# Reading the interface of a minibinder against a putative pterin-4-alpha-carbinolamine dehydratase

A phenylalanine projects from a helix of the target, a putative pterin-4-alpha-carbinolamine dehydratase from Roseobacteraceae, and our 63-residue minibinder closes around it. Everything described here, structures and outcomes alike, comes from prediction rather than experiment and may not reflect real binding.

Target sequence: MTESHSQSDLLDHKDLLAHMPKGWTLSETKDEMSKTFEFANFASAFGWMTHVALVSEKMNHHPQMLYTYRIVEATLTTHDAGGLTQKDIKLAHTMNEAAGHA

Starting binder: SDMEIIILARDREEAESKKEQAEAKLKRGLARYPDFGAVATIVPDPARGPEAARLIVRFYPVN

A model of the two together, with the target as the first chain:
């Protein structure tokens, strides 16, 4: 019998699949989601990452962002909840909108 | 806690070049956000090789 934690903040799997922001991929363990963003050059990528960083500070919710030659690998999870919450979905939509990926 | 951006570089020379670009961009970008500062630091990244480096940009609130 698997013990269940409070799930008031956690999104269930069906809601995640139905509402996953465009281009984001659910991890195999279903507790993270990720997307790769491509940019023309470092200056464009860094401008976008700086904008996302400032929005993230205002939300008090932060993605992991890793830049390698013209791409940014972004990962979202809600550590306190042990999985994905609406904060992850909201930030992912903001990141898409800022990159023109609506 | 504080927001970090991680930038992978092949070597320190590339990291220094990107740090210079980042600092210029931050100076202009943060002028409109006086409640926040940023600092850019280069550290070795030996897991990716003996020459490899990371440029880490950390954003923090300023009172």

That phenylalanine is Phe46. The target's helical surface also offers Phe42, Met49, Thr50, Ala53, Leu54 and Glu57, beside a loop carrying His62 and Pro63 and a strand running from Met65 to Thr68. The binder's first strand pairs with this strand through backbone hydrogen bonds, while its first helix lies across the two phenylalanines.

Every mutation below is in the binder. Each mutant is built from, and compared with, the current lead, which at first is the starting binder.

## I7F and Q21Y

Once I7F and Q21Y are adopted, the binder is predicted to hold the target far more loosely. In the lead, Ile7 on the first strand nestles among the target's Phe42, Phe46 and Tyr67, and Gln21 on the first helix meets Phe42. The mutant cannot be placed reliably on the target. Added rings may overcrowd this aromatic corner, though neither mutation can be blamed individually.

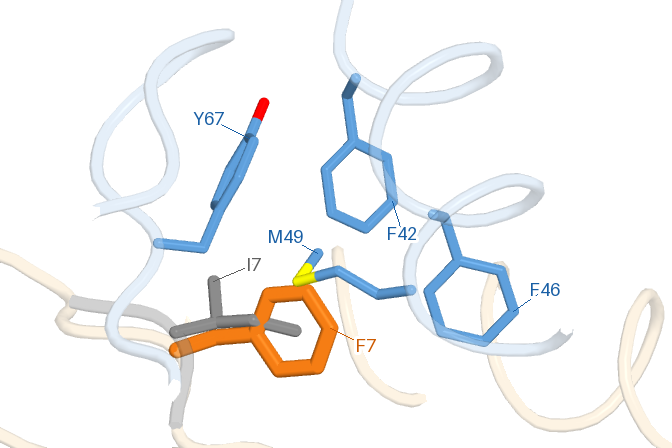
I7F beside the target's Phe42, Phe46, Met49 and Tyr67, with the old side chain in gray, the new one in orange and target residues in blue. Throughout, dashed lines are the polar contacts of just the one model drawn; the description keeps to bonds found in a majority of the models.

## I6T

Applied to the current lead, I6T is predicted to be roughly binding-neutral. Like Ile6, threonine forms backbone hydrogen bonds with the target's Met65 and Tyr67 and rests against Leu66. Both residues are beta-branched and suit a strand, which probably explains the tolerance. The lead keeps Ile6.

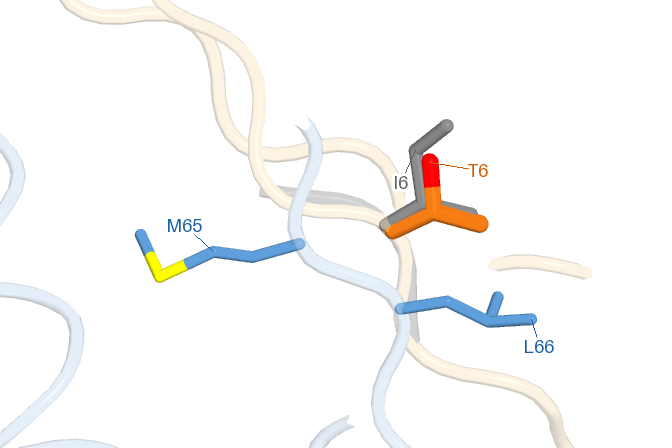
I6T with the target's Met65 and Leu66.

## Y33H and F36M

The mutant carrying Y33H and F36M is expected to bind more strongly than the current lead. Binder position 33, in a loop, still touches the target's Leu54, and position 36, on the second strand, still touches Leu54 and Glu57. The unchanged contacts do not explain the gain. A smaller ring and a flexible methionine might fit more comfortably, but their contributions cannot be separated. Both mutations are carried forward.

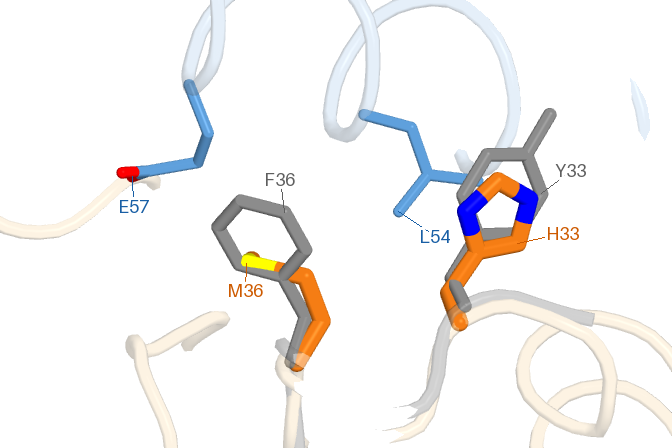
Y33H and F36M with the target's Leu54 and Glu57.

## E4Q and L30A

The predicted consequence of E4Q with L30A is weakened binding. Glu4, on the first strand, only grazes the target's Pro63, and glutamine makes no lasting contact. Leu30, on the first helix, leans against the target's Leu54, which alanine no longer reaches. The binder's Lys25 also shifts from Ala43 to Gly47. Losing the leucine contact is a plausible cost, although this pair does not isolate it. The lead is unchanged.

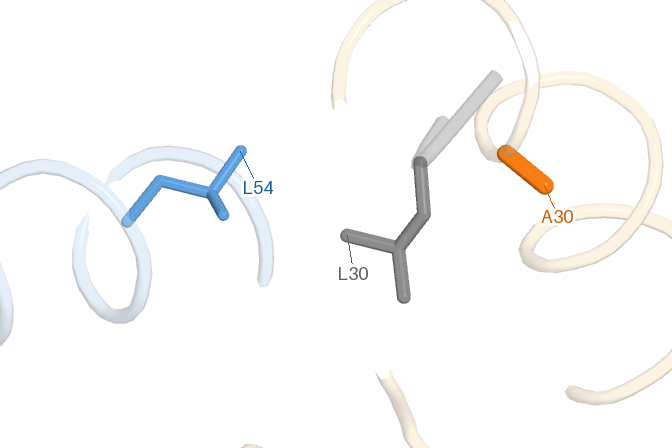
L30A with the target's Leu54.

## Q21R and A22L

For Q21R with A22L, the modelled effect on binding is strongly unfavorable. In the lead, these helix neighbors meet the target's phenylalanines, Gln21 at Phe42 and Ala22 at Phe46. The mutant has no dependable bound arrangement. An alanine already touching a ring suggests little spare room, so leucine may force the helix away, but the arginine could also contribute. Neither is kept.

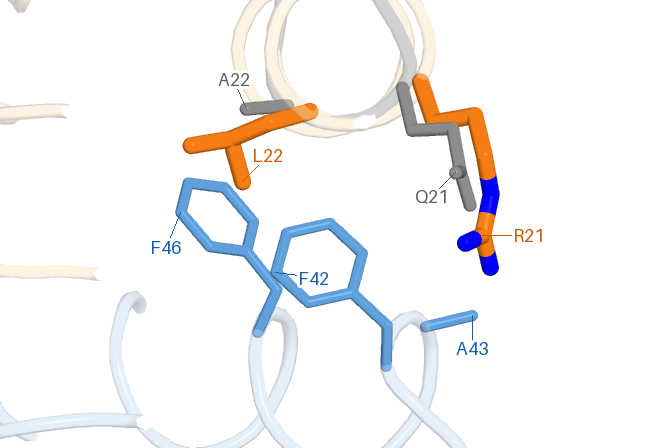
Q21R and A22L laid onto the lead's pose, with the target's Phe42, Ala43 and Phe46.

## I5L and F59H

With I5L and F59H in place, the binder is predicted to grip the target much more loosely. Ile5, on the first strand, touches the target's Met49 and Met65, whereas leucine reaches only Met49. Phe59, on the third strand, covers Thr50 and Ala53, whereas the smaller, more polar histidine retains only Ala53. The binder's Met3 also loses its side-chain contact and backbone hydrogen bond with Glu57. Together these changes suggest a loosened hydrophobic core, and the lead stays as it is.

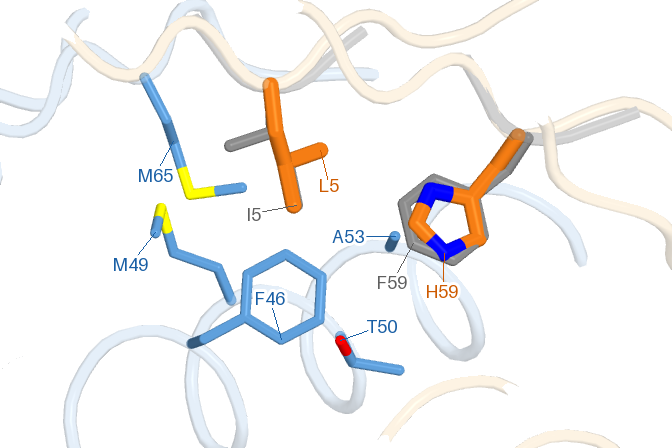
I5L and F59H with the target's Phe46, Met49, Thr50, Ala53 and Met65.

## A22R and L30I

Introduced into the current lead, A22R and L30I are computed to disfavor binding heavily. Ala22 had faced the target's Phe46 and Leu30 its Leu54, but no credible complex emerges for the mutant. A long, charged arginine may not fit where a methyl group sat, echoing the mutant with leucine there. Isoleucine is also less comfortable in a helix than leucine, so the cause remains shared or uncertain. Both are set aside.

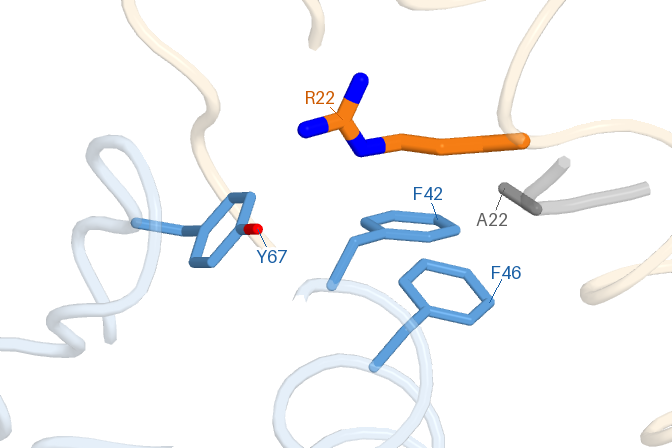
A22R with the target's Phe42, Phe46 and Tyr67.

## K18R and Q21R

Combining K18R and Q21R gives a mutant expected to bind more weakly than the current lead. Both helix positions touch the target's Phe42 before and after, so the contacts leave the decline unexplained, and the lead stands. Notice that Arg21 is compatible with a defined complex here. This points toward Leu22 as the more disruptive part of the earlier Q21R and A22L pair.

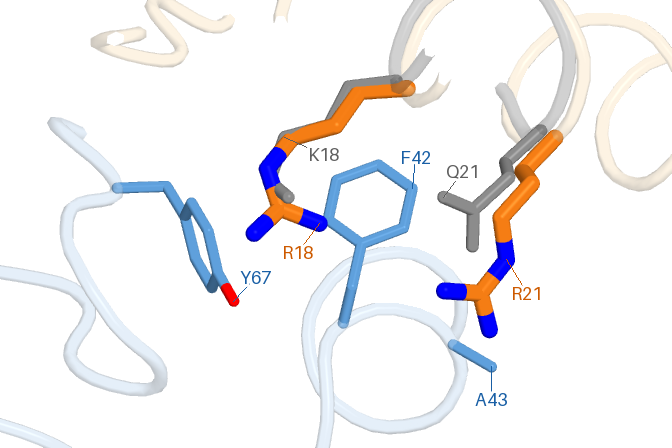
K18R and Q21R with the target's Phe42, Ala43 and Tyr67.

## G29V

G29V brings a predicted strengthening of binding. Gly29, on the first helix, has no side chain and merely brushes the target's Leu54. Valine reaches Thr50, plausibly filling a gap with nonpolar surface. Meanwhile, the binder's Lys25 loses contact with Ala43, and Leu30 loses contact with Leu54, so that leucine pairing is evidently dispensable in this setting. Val29 joins His33 and Met36 in the current lead.

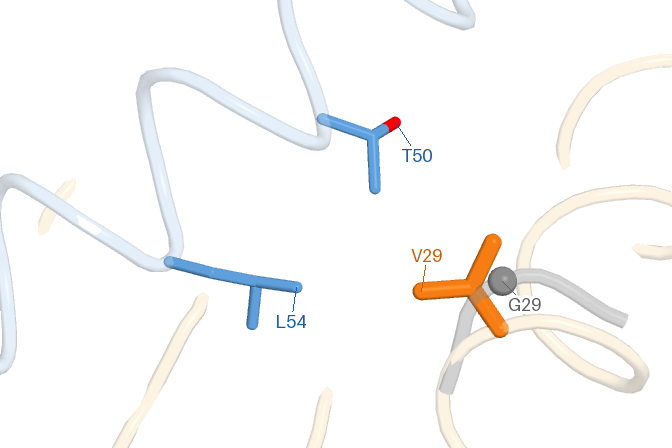
G29V with the target's Thr50 and Leu54.

## S1Y and V57Y

The computed effect of S1Y with V57Y is highly unfavorable for binding. The lead's terminal Ser1 forms a backbone hydrogen bond with the target's His62, which tyrosine only skims. On the third strand, Tyr57 still meets Phe46, as valine did, but the surroundings rearrange. The binder's Ile5 gains Thr50, Ala22 gains Phe42, and Val29 trades Thr50 for Leu54. The bulky ring may displace the binder, though the lost hydrogen bond could matter too. Neither mutation is retained.

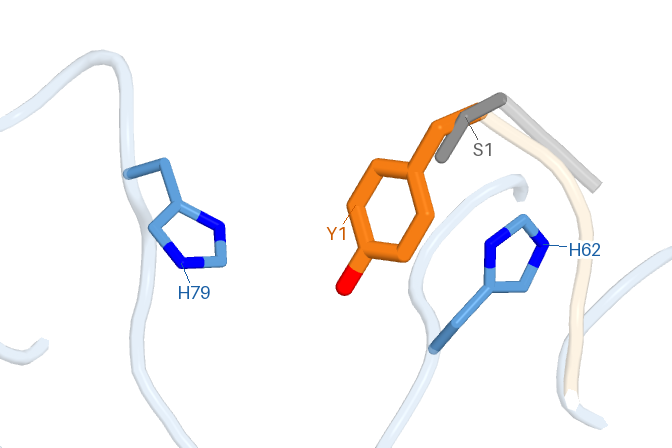
S1Y with the target's His62 and His79.

## K18I

After K18I, the binder is predicted to attach more loosely. Isoleucine touches the target's Phe42 just as lysine does, so the contacts offer no explanation. Lysine's slender, flexible chain may lie along the ring better than a branched or bulkier side chain, which would also fit the earlier arginine mutant. Lys18 stays.

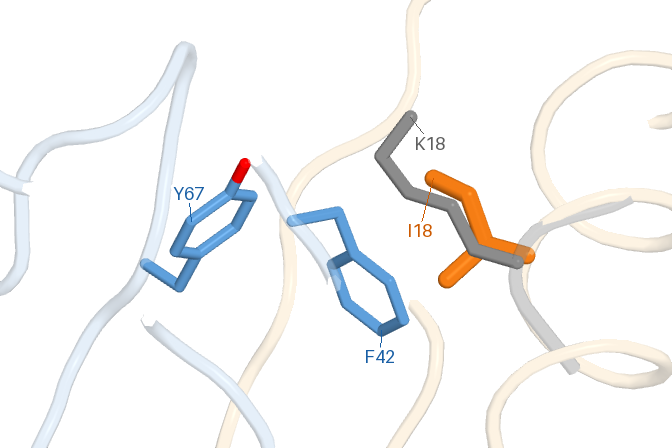
K18I with the target's Phe42 and Tyr67.

## Q21L

On the current lead, Q21L is expected to leave binding about the same. Leucine preserves the contact with the target's Phe42, and the binder's Leu8 picks up Thr68. Position 21 may be exposed enough that extra hydrophobicity earns little. The lead keeps glutamine.

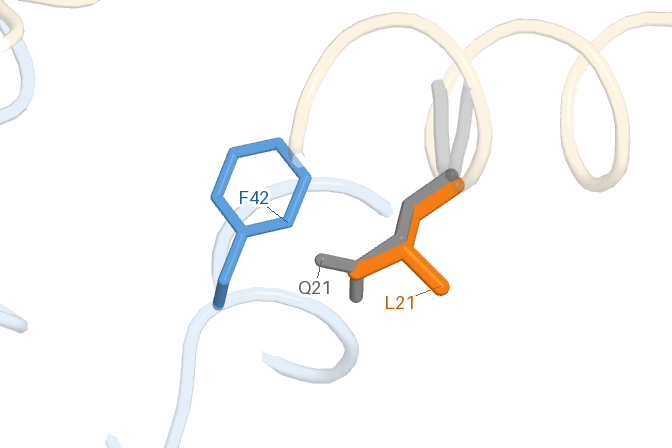
Q21L with the target's Phe42.

## K25Y and L26P

The mutant with K25Y and L26P is predicted to bind far more weakly than the current lead. Both helix positions still meet the target's Phe46, and Tyr25 adds Gly47 and Thr50. Farther away, the binder's Met3 gains Met65 but loses its contact and hydrogen bond with Glu57, while Ser1 loses its bond to His62. Proline lacks the amide hydrogen a helix needs and may distort it, although tyrosine could also shift the fit. Both are dropped.

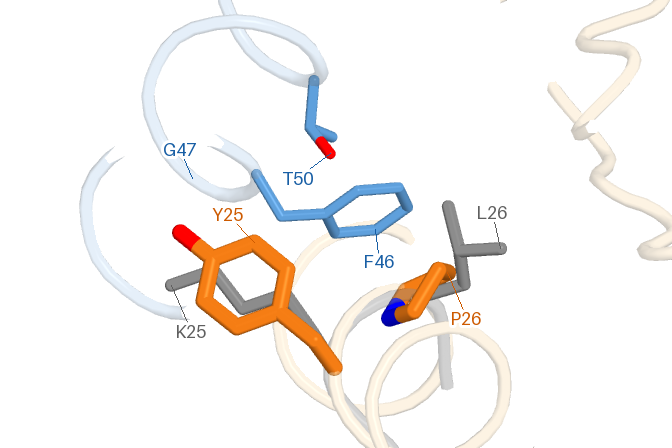
K25Y and L26P with the target's Phe46, Gly47 and Thr50.

## A22E

The modelled consequence of A22E is severely weakened binding. Alanine sat against the target's Phe46, and with glutamate the binder finds no convincing placement. Here the position is tested alone. Burying a carboxylate beside a phenyl ring should be costly, but mutants with leucine and arginine fared similarly, so limited space is the simplest common explanation. Ala22 remains.

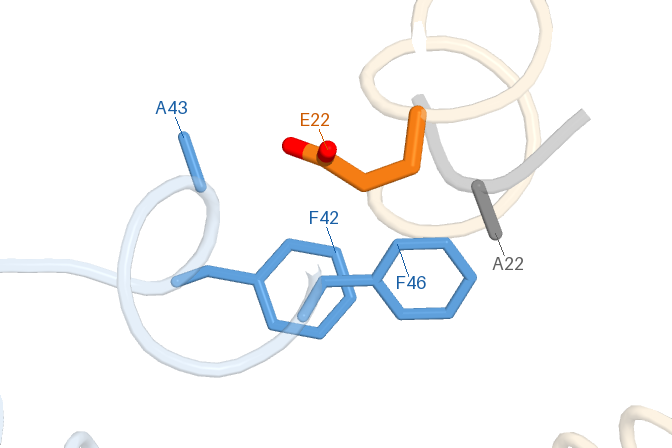
A22E with the target's Phe42, Ala43 and Phe46.

## E4R

For E4R, the predicted effect on binding is essentially neutral. Glu4 now only brushes the target's Met65, and arginine has no persistent partner, while the binder's Leu8 gains Thr68. Tolerating a charge reversal suggests that position 4 contributes little, making L30A the likelier cause of the earlier decline with E4Q. The lead retains Glu4.

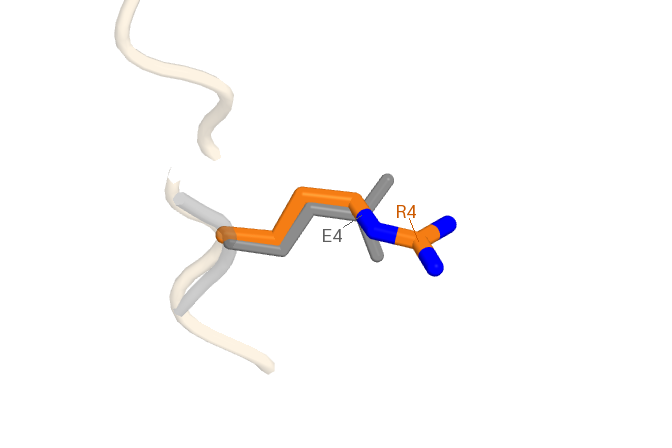
E4R, with no target residue near enough to be drawn.

## K25R and L26Q

Once K25R and L26Q are made, the binder is expected to hold the target much more loosely. Both positions keep touching the target's Phe46, and Arg25 adds Gly47, but the binder's Met3 again loses its contact and hydrogen bond with Glu57. Polar glutamine may be a poor substitute for leucine against the ring. However, positions 25 and 26 only ever change together, so either could be responsible. The lead is unchanged.

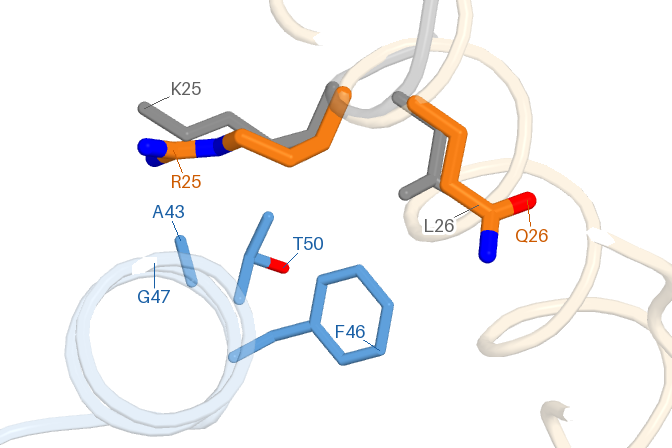
K25R and L26Q with the target's Ala43, Phe46, Gly47 and Thr50.

## The resulting binder

The best design carries G29V, Y33H and F36M. It is predicted to bind far better than the starting binder, with a confidently modelled interface.

Final binder: SDMEIIILARDREEAESKKEQAEAKLKRVLARHPDMGAVATIVPDPARGPEAARLIVRFYPVN

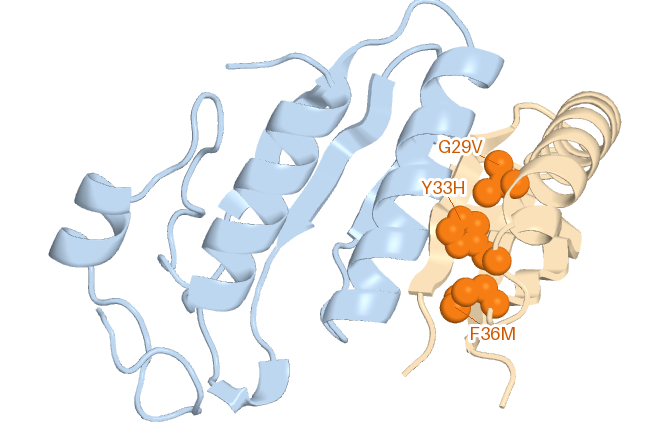
The whole final complex, with the target in pale blue, the binder in pale orange and side chains that differ from the start as orange spheres.

## What this target wants

The predictions favor a binder strand paired with the target's Met65 and Tyr67 through the backbone of positions 6 and 8, with Ile5 and Ile7 supplying branched hydrophobic side chains. Around the target's Phe46, they favor a small Ala22 alongside Lys25, Leu26 and Val57, and at Phe42 they favor Lys18.

Farther along the target's helix, the preferred binder residues are Val29 against Thr50, Phe59 over Thr50 and Ala53, and the His33 and Met36 pair against Leu54. Met3's hold on the target's Glu57 looks worth preserving, since it disappears in several of the poorest mutants. Binder positions 4, 6 and 21 allow some freedom, accepting arginine, threonine and leucine respectively.

Above all, the predictions argue against enlarging position 22. More tentatively, since these mutations came in pairs, they discourage aromatic rings at 7 or 57, histidine at 59, and proline or glutamine at 26. Added contacts around Phe46 do not by themselves improve predicted binding, and the favored designs keep that close fit while filling the space beside Thr50.